# Side-chain swaps in a minibinder against glucose-specific phosphotransferase enzyme IIA

The target was the glucose-specific phosphotransferase enzyme IIA component from Actinomycetes.

Target sequence: MAAAFTVLAPVSGVVRAMADVPDPVFGAELVGPGMAIDPSRDGVVVDAIAPIDGTIVKLHPHAFVITSDAAHSALVHLGLDTVQLGGAGFTLHAHEGDVVTAGDVVVSWDPAAVEAGGRSPICPVVALEGKPGCLTALVAVGETVRSGEALFEWN

Starting binder sequence: EKEKRKKYRKYIKKLIKIIRKIIKIIRKLLKKNKGKGIGEEEEELAESLEKILKKVEKKFEDGDDDPEDLYEIVQRIKIELLIILALLR

This is the structural model for those sequences.
Amino acid sequence: MAAAFTVLAPVSGVVRAMADVPDPVFGAELVGPGMAIDPSRDGVVVDAIAPIDGTIVKLHPHAFVITSDAAHSALVHLGLDTVQLGGAGFTLHAHEGDVVTAGDVVVSWDPAAVEAGGRSPICPVVALEGKPGCLTALVAVGETVRSGEALFEWN
Amino acid sequence: EKEKRKKYRKYIKKLIKIIRKIIKIIRKLLKKNKGKGIGEEEEELAESLEKILKKVEKKFEDGDDDPEDLYEIVQRIKIELLIILALLR
């Protein structure tokens, strides 16, 4: 079996197609292909984890980018329009430049609170600049994934 | 050699068009957030990247450059702008 580059689910929830994300940037895959997760609403603060090994090259409370090598950068976005919250409701557990292992906690947040405030909590998980057809879904659209489970392969 | 140069120049033209569309979207998002303290770092970086792009466009139009080097620079500008675009959501 050829080695695959596996991207883990950074949050738990129901898997959705990127095209179904109600955001013109993510839904049109302007940043790259990927899958989205409609996160669980447990009413508590939950962790968002690193989906791949690598270096955190960009970190904002609501989104982060991890680069493993020149060909593989994953972007995780927590909710939609969440830049407007200015970090409110998000807690950082890492810093830009940190070397992380897949599964390490990067941000903690409350998806139910984001939804209660009138914003979608859906989380795009993007293979930055990935080419069409480069992803193999490991969890079907409509199925549940737990944080840390393999979400898709990137080849 | 000459065919490789033509190929890369075609790629660069395509990329610049894509980047111009991305910059327009970024400007719209920044305008929506004007005065809210959101996206100031992203705005400064996007402006710096646009200045670099203008220098690359001039070198491209002048034709005295290695198109492989220009292609790499334009690719990097695109990637950085896409990250900015996502962060502004």
């Amino acid at each position: 079996m050829a080695a695959a580059f596996t991207v883990l689910a950074p949050v738990s929830g129901v898997v959705r197609a990127m095209a179904d994300v109600p955001d013109p940037v993510f839904g049109a895959e302007l940043v790259g292909p990927g899958m989205a997760i409609d996160p669980s609403r447990d009413g508590v603060v939950v962790d968002a984890i690193a989906p791949i090994d690598g270096t955190i090259v960009k970190l904002h409370p609501h989104a982060f980018v991890i680069t493993s090598d020149a060909a593989h950068s994953a972007l995780v976005h927590l909710g939609l329009d969440t830049v407007q919250l200015g970090g409110a409701g998000f807690t950082l557990h890492a810093h830009e430049g940190d070397v992380v292992t897949a599964g390490d906690v990067v941000v903690s947040w409350d998806p139910a609170a984001v939804e209660a405030g009138g914003r979608s909590p859906i989380c795009p998980v993007v293979a930055l600049e990935g080419k069409p057809g480069c992803l193999t879904a490991l969890v079907a659209v409509g199925e549940t994934v737990r944080s840390g489970e393999a979400l898709f392969e990137w080849n | 050699e000459k065919e490789k140069r033509k190929k890369y120049r075609k790629y660069i033209k395509k990329l610049i068009k894509i980047i111009r569309k991305i910059i327009k979207i970024i400007r719209k998002l920044l305008k929506k957030n004007k005065g809210k303290g959101i996206g100031e770092e992203e705005e400064e970086l996007a402006e710096s990247l646009e200045k670099i792009l203008k220098k690359v466009e001039k070198k491209f139009e002048d034709g005295d450059d290695d198109p492989e080097d220009l292609y790499e620079i334009v690719q990097r500008i695109k990637i950085e702008l896409l990250i900015i675009l996502a962060l502004l959501r």

All structures and binding effects described here are computed predictions, not experimental findings.

## Step 1: L88E

The starting design served as the baseline. Its L88, in helix 3, only grazed target V83 and was swapped for glutamate. The predicted effect of L88E was to reduce binding.

E88 grazed V83 just as leucine had. Elsewhere, binder K78 lost its salt bridge to target E129, and binder I38 moved from target Q84 to H60. The swap may have acted indirectly, through the way the helix sat.

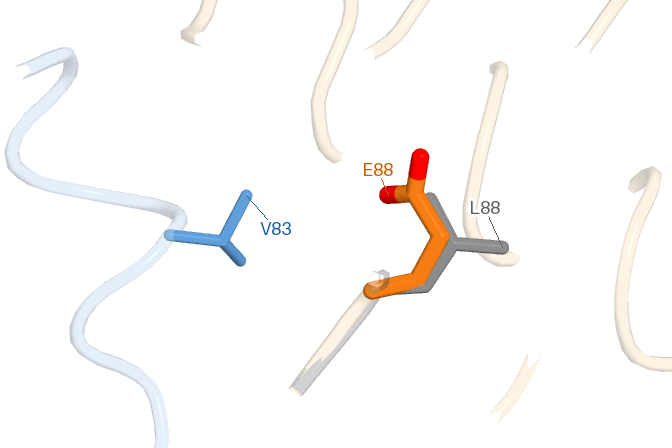
L88E beside target V83, with the old side chain in gray, the new one in orange and target residues in blue. Only one of the repeated predictions is pictured each time, with dashes for its possible hydrogen bonds; only those that persist from model to model count as bonds in the text.

## Step 2: L88N

The same leucine, at the fringe of target V83, became the smaller, neutral asparagine. Between L88N and the baseline, the predicted advantage in binding went to the baseline.

N88 also brushed V83, while binder I83 lost touch with target K58. Since an uncharged polar residue also fared worse, charge alone was unlikely to explain the glutamate result.

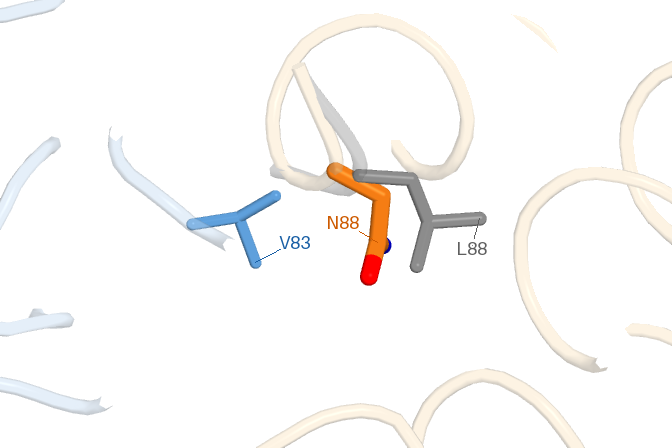
L88N beside target V83.

## Step 3: A86D

Binder A86, in helix 3, nestled against target F26, V31 and L75, and its backbone hydrogen-bonded to target H77. With aspartate in its place, predicted binding fell.

D86 kept the hydrogen bond and the F26 contact but lost V31 and L75, and it lay near the negatively charged target D23. The likely costs were charge repulsion and the removal of water from a carboxylate in a hydrophobic patch.

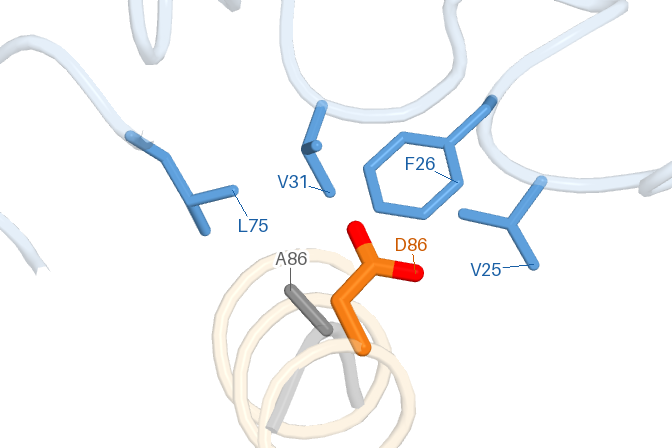
A86D with target V25, F26, V31 and L75.

## Step 4: L88F

Binder L88, in marginal contact with target V83, was swapped for the larger, aromatic phenylalanine. Modelled binding with L88F worsened.

The ring gained no real hold on V83, and the binder settled in a different position. Hydrophobicity alone was evidently insufficient. Leucine's size and shape may have supported the binder's own structure, although the target contacts did not explain the preference.

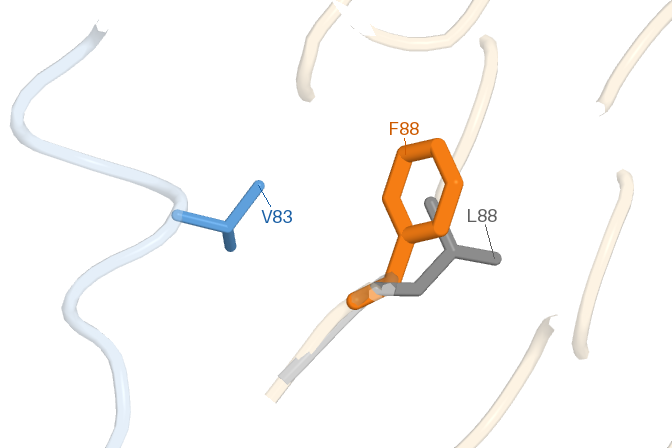
L88F beside target V83.

## Step 5: K78E

Binder K78, in helix 3, lay against target E129 and formed a salt bridge with it. Reversing its charge left the predicted stability of the complex about the same.

E78 made no lasting contact with the target, and the binder repositioned, bringing its I38 against target H60, P61 and G86. The salt bridge may have been worth little, or the new contacts may have offset its loss. The baseline was retained.

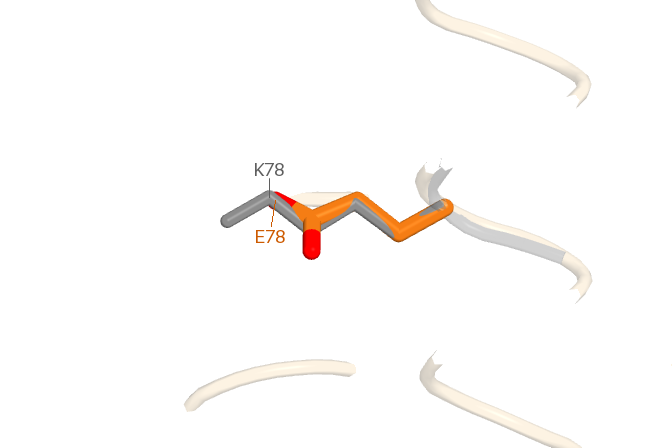
K78E, with the old binder overlaid on the new pose and no target residue near enough to draw.

## Step 6: L87D

Binder L87, in helix 3, rested against target K58 and H60, with a backbone hydrogen bond to target H62. Swapping it for aspartate had a detrimental effect on predicted affinity.

D87 kept the backbone bond and hydrogen-bonded to H60, but it lost K58, and binder E42 lost its own hydrogen bond to H60. Leucine's nonpolar contact with the long lysine side chain was probably worth more than the new polar bond.

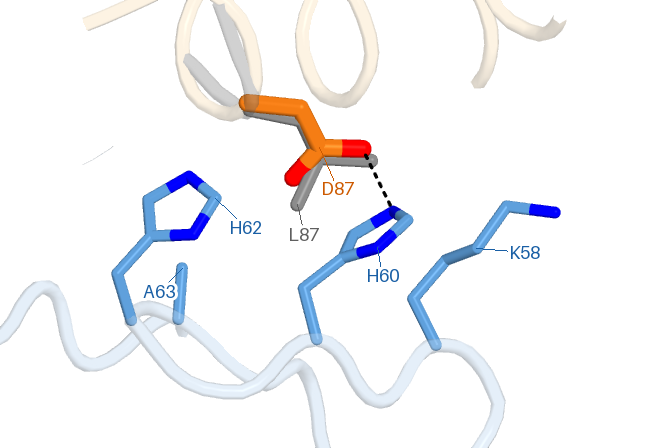
L87D with target K58, H60, H62 and A63.

## Step 7: I25T

Binder I25, in helix 1, skimmed target L30 and was swapped for threonine. The change did essentially nothing to predicted binding.

T25 had no persistent target contact, and several contacts elsewhere were traded. The isoleucine had apparently contributed little in this baseline, which stayed in place.

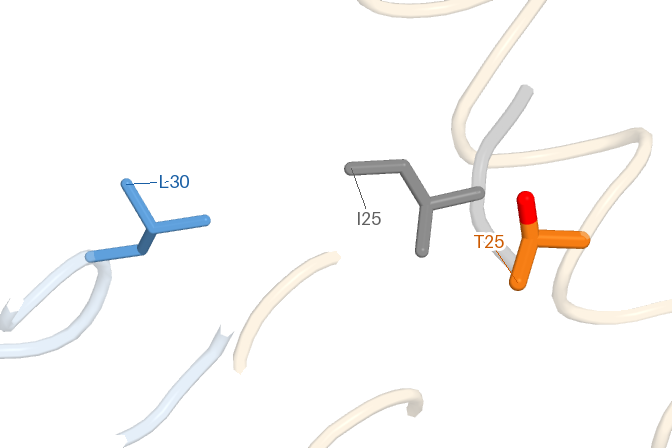
I25T near target L30.

## Step 8: I38Y

Binder I38, in a loop, leaned on target Q84 and was swapped for tyrosine. In predicted binding, the baseline had the advantage over I38Y.

Y38 left Q84 and spread across target H60, P61, V83 and G86. This broader footprint did not explain the result, though fitting the bulky ring may have strained the loop.

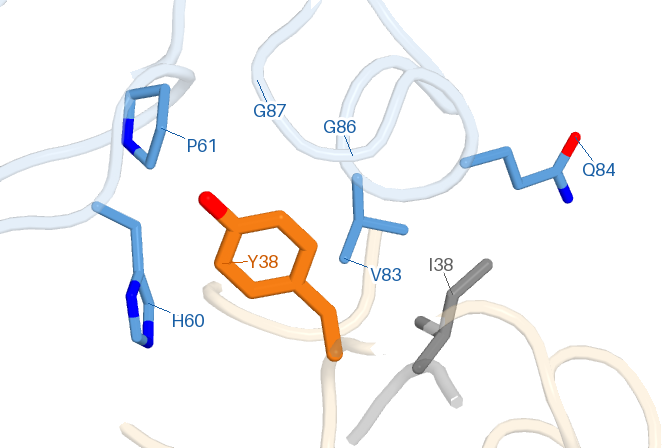
I38Y with target H60, P61, V83, Q84, G86 and G87.

## Step 9: Q75E

Binder Q75, in helix 3, was only just within reach of target E129. With glutamate in its place, predicted binding stayed roughly level.

E75 made no consistent target contact. Binder R76 formed a salt bridge to target E129 as binder K78 lost its own, an exchange that may have balanced out. The swap was not carried forward.

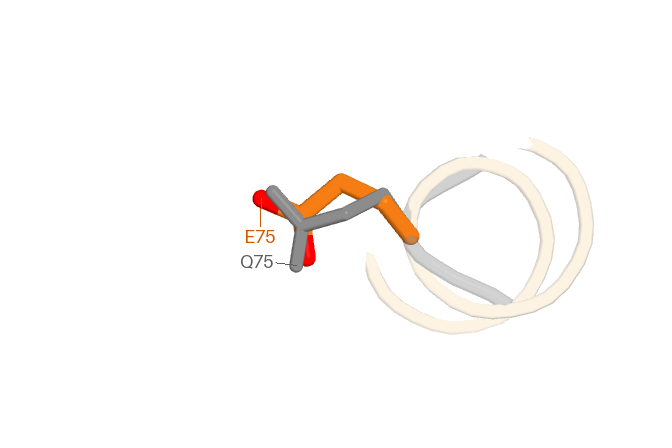
Q75E, with the old binder overlaid on the new pose and no target residue near enough to draw.

## Step 10: L87Q

Binder L87, which lay across target K58 and H60, was next swapped for glutamine. Computed binding with L87Q worsened.

Like aspartate, Q87 hydrogen-bonded to H60, kept the backbone bond to target H62 and lost K58. This time there was no added charge, and binder E42 kept its hydrogen bond. The loss of leucine's nonpolar packing was therefore the likeliest common cause.

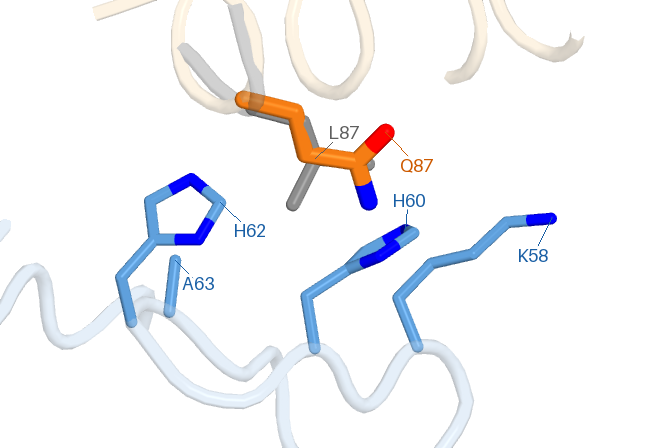
L87Q with target K58, H60, H62 and A63.

## Step 11: E42V

Binder E42, in helix 2, touched target H60 and hydrogen-bonded to it. Swapping it for valine left the modelled complex about as stable as before.

V42 no longer engaged the target, while binder I38 moved from target Q84 onto H60. The hydrogen bond seemed dispensable, perhaps because water could supply a similar one. The baseline was kept.

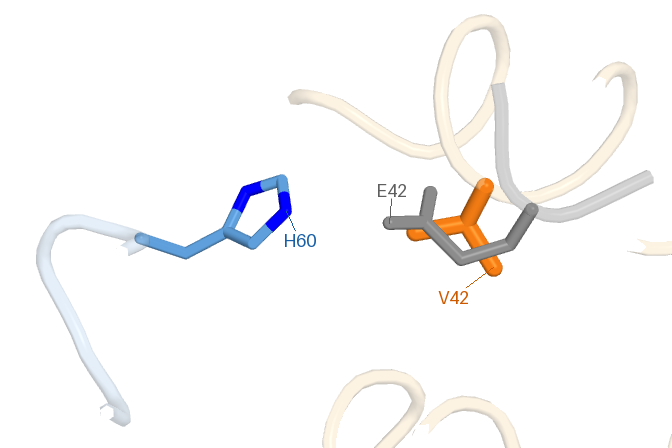
E42V near target H60.

## Step 12: E41Y

Binder E41, in helix 2, made only glancing contact with target H60 and was swapped for tyrosine. The expected effect on affinity was detrimental.

Y41 merely brushed target K58, and binder L82 lost contact with target V31. The ring seemed to have found no useful surface, but these small differences did not clearly account for the decline.

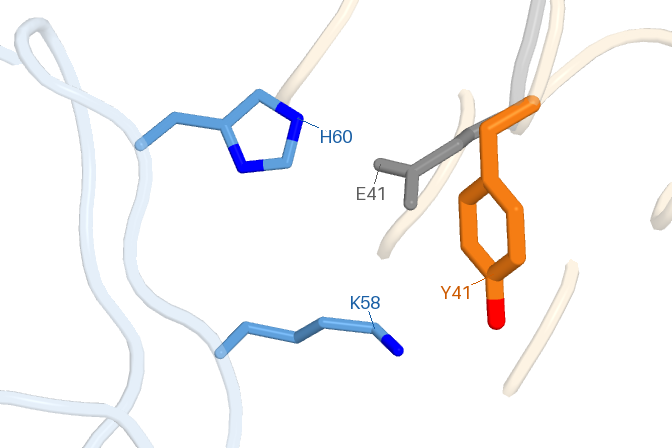
E41Y near target K58 and H60.

## Step 13: R89I

The binder's last residue, R89, formed salt bridges with target D23 and D81 and lay against target V25 and F26. Its backbone hydrogen-bonded to the backbones of target D81 and T82. Swapping it for isoleucine was predicted to improve binding, and R89I became the baseline.

I89 gave up the salt bridges but fitted against target D23, V25, F26 and H77, and its backbone bonding extended to target V83. Binder K32 took over the pairing with D81. A compact hydrophobic side chain probably filled this site better and let the terminal backbone settle more closely.

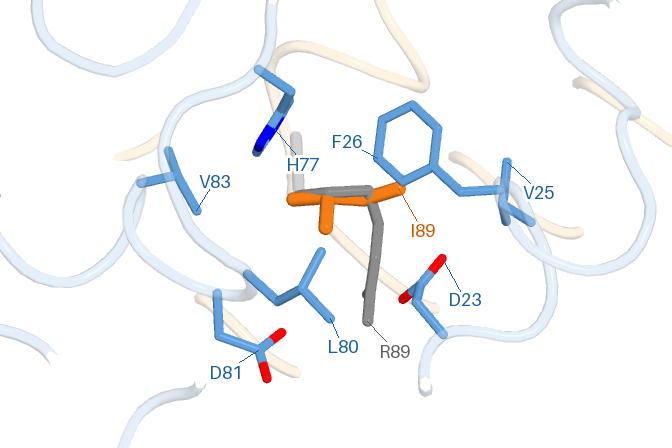
R89I with target D23, V25, F26, H77, L80, D81 and V83.

## Step 14: L82A

In the new baseline, binder L82 of helix 3 pressed against target L30 and V31. It was swapped for alanine. Against that baseline, the predicted advantage in binding went to the variant, and L82A was carried forward alongside R89I.

A82 touched only V31, but binder helix 1 now engaged the target, with K21 on target L30 and I25 on target V25. Binder K78 traded its salt bridge for a hydrogen bond to the L30 backbone, and the salt bridge from binder K32 was also lost. Removing bulk probably let the target's L30 loop sit closer to both helices.

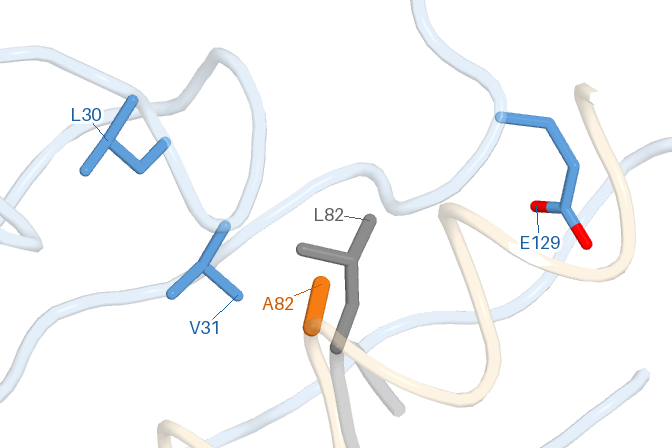
L82A with target L30, V31 and E129.

## Step 15: I18H

Binder I18, in helix 1, lightly touched target L30. With histidine in its place, predicted binding stayed about level.

H18 lay against L30 and hydrogen-bonded to its backbone, while binder K78 lost its bond to that same backbone. One donor seemed simply to have replaced another, and the swap was not kept.

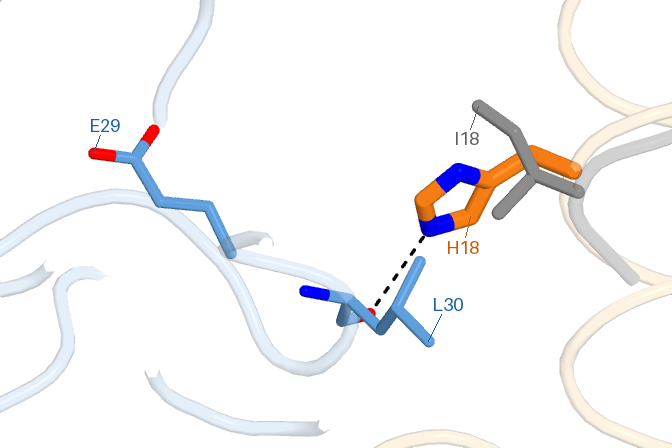
I18H with target E29 and L30.

## The final design

The best design combined R89I and L82A. It was predicted to bind far better than the starting design, with a confidently modelled interface.

Final binder sequence: EKEKRKKYRKYIKKLIKIIRKIIKIIRKLLKKNKGKGIGEEEEELAESLEKILKKVEKKFEDGDDDPEDLYEIVQRIKIELAIILALLI

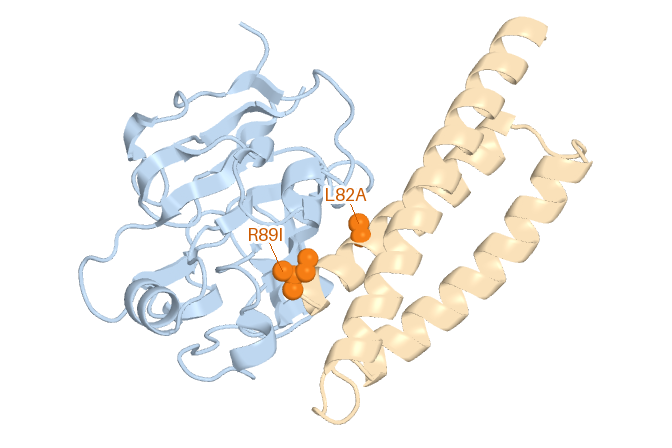
The final complex, with the target in pale blue, the binder in pale orange and the side chains changed by L82A and R89I as orange spheres.

## What this target wants from a binder

The predictions favored an interface carried by the end of binder helix 3 and the terminal residue. They preferred small, nonpolar alanine at position 86, against target F26, V31 and L75, and at position 82, beside target V31. They favored leucine at 87, across target K58 and H60, and hydrophobic isoleucine at 89, against target V25, F26 and H77. Backbone hydrogen bonds from 86, 87 and 89 anchored this segment. Binder I79, I83 and L85 added nonpolar contacts but were never varied.

The predictions disfavored aspartate at 86, polar side chains at 87, tyrosine at 38 or 41, and every replacement tried for L88, despite its slight contact. Individual salt bridges and side-chain hydrogen bonds often proved expendable. Close nonpolar fit and backbone pairing appeared to count for more, even when that meant a smaller side chain.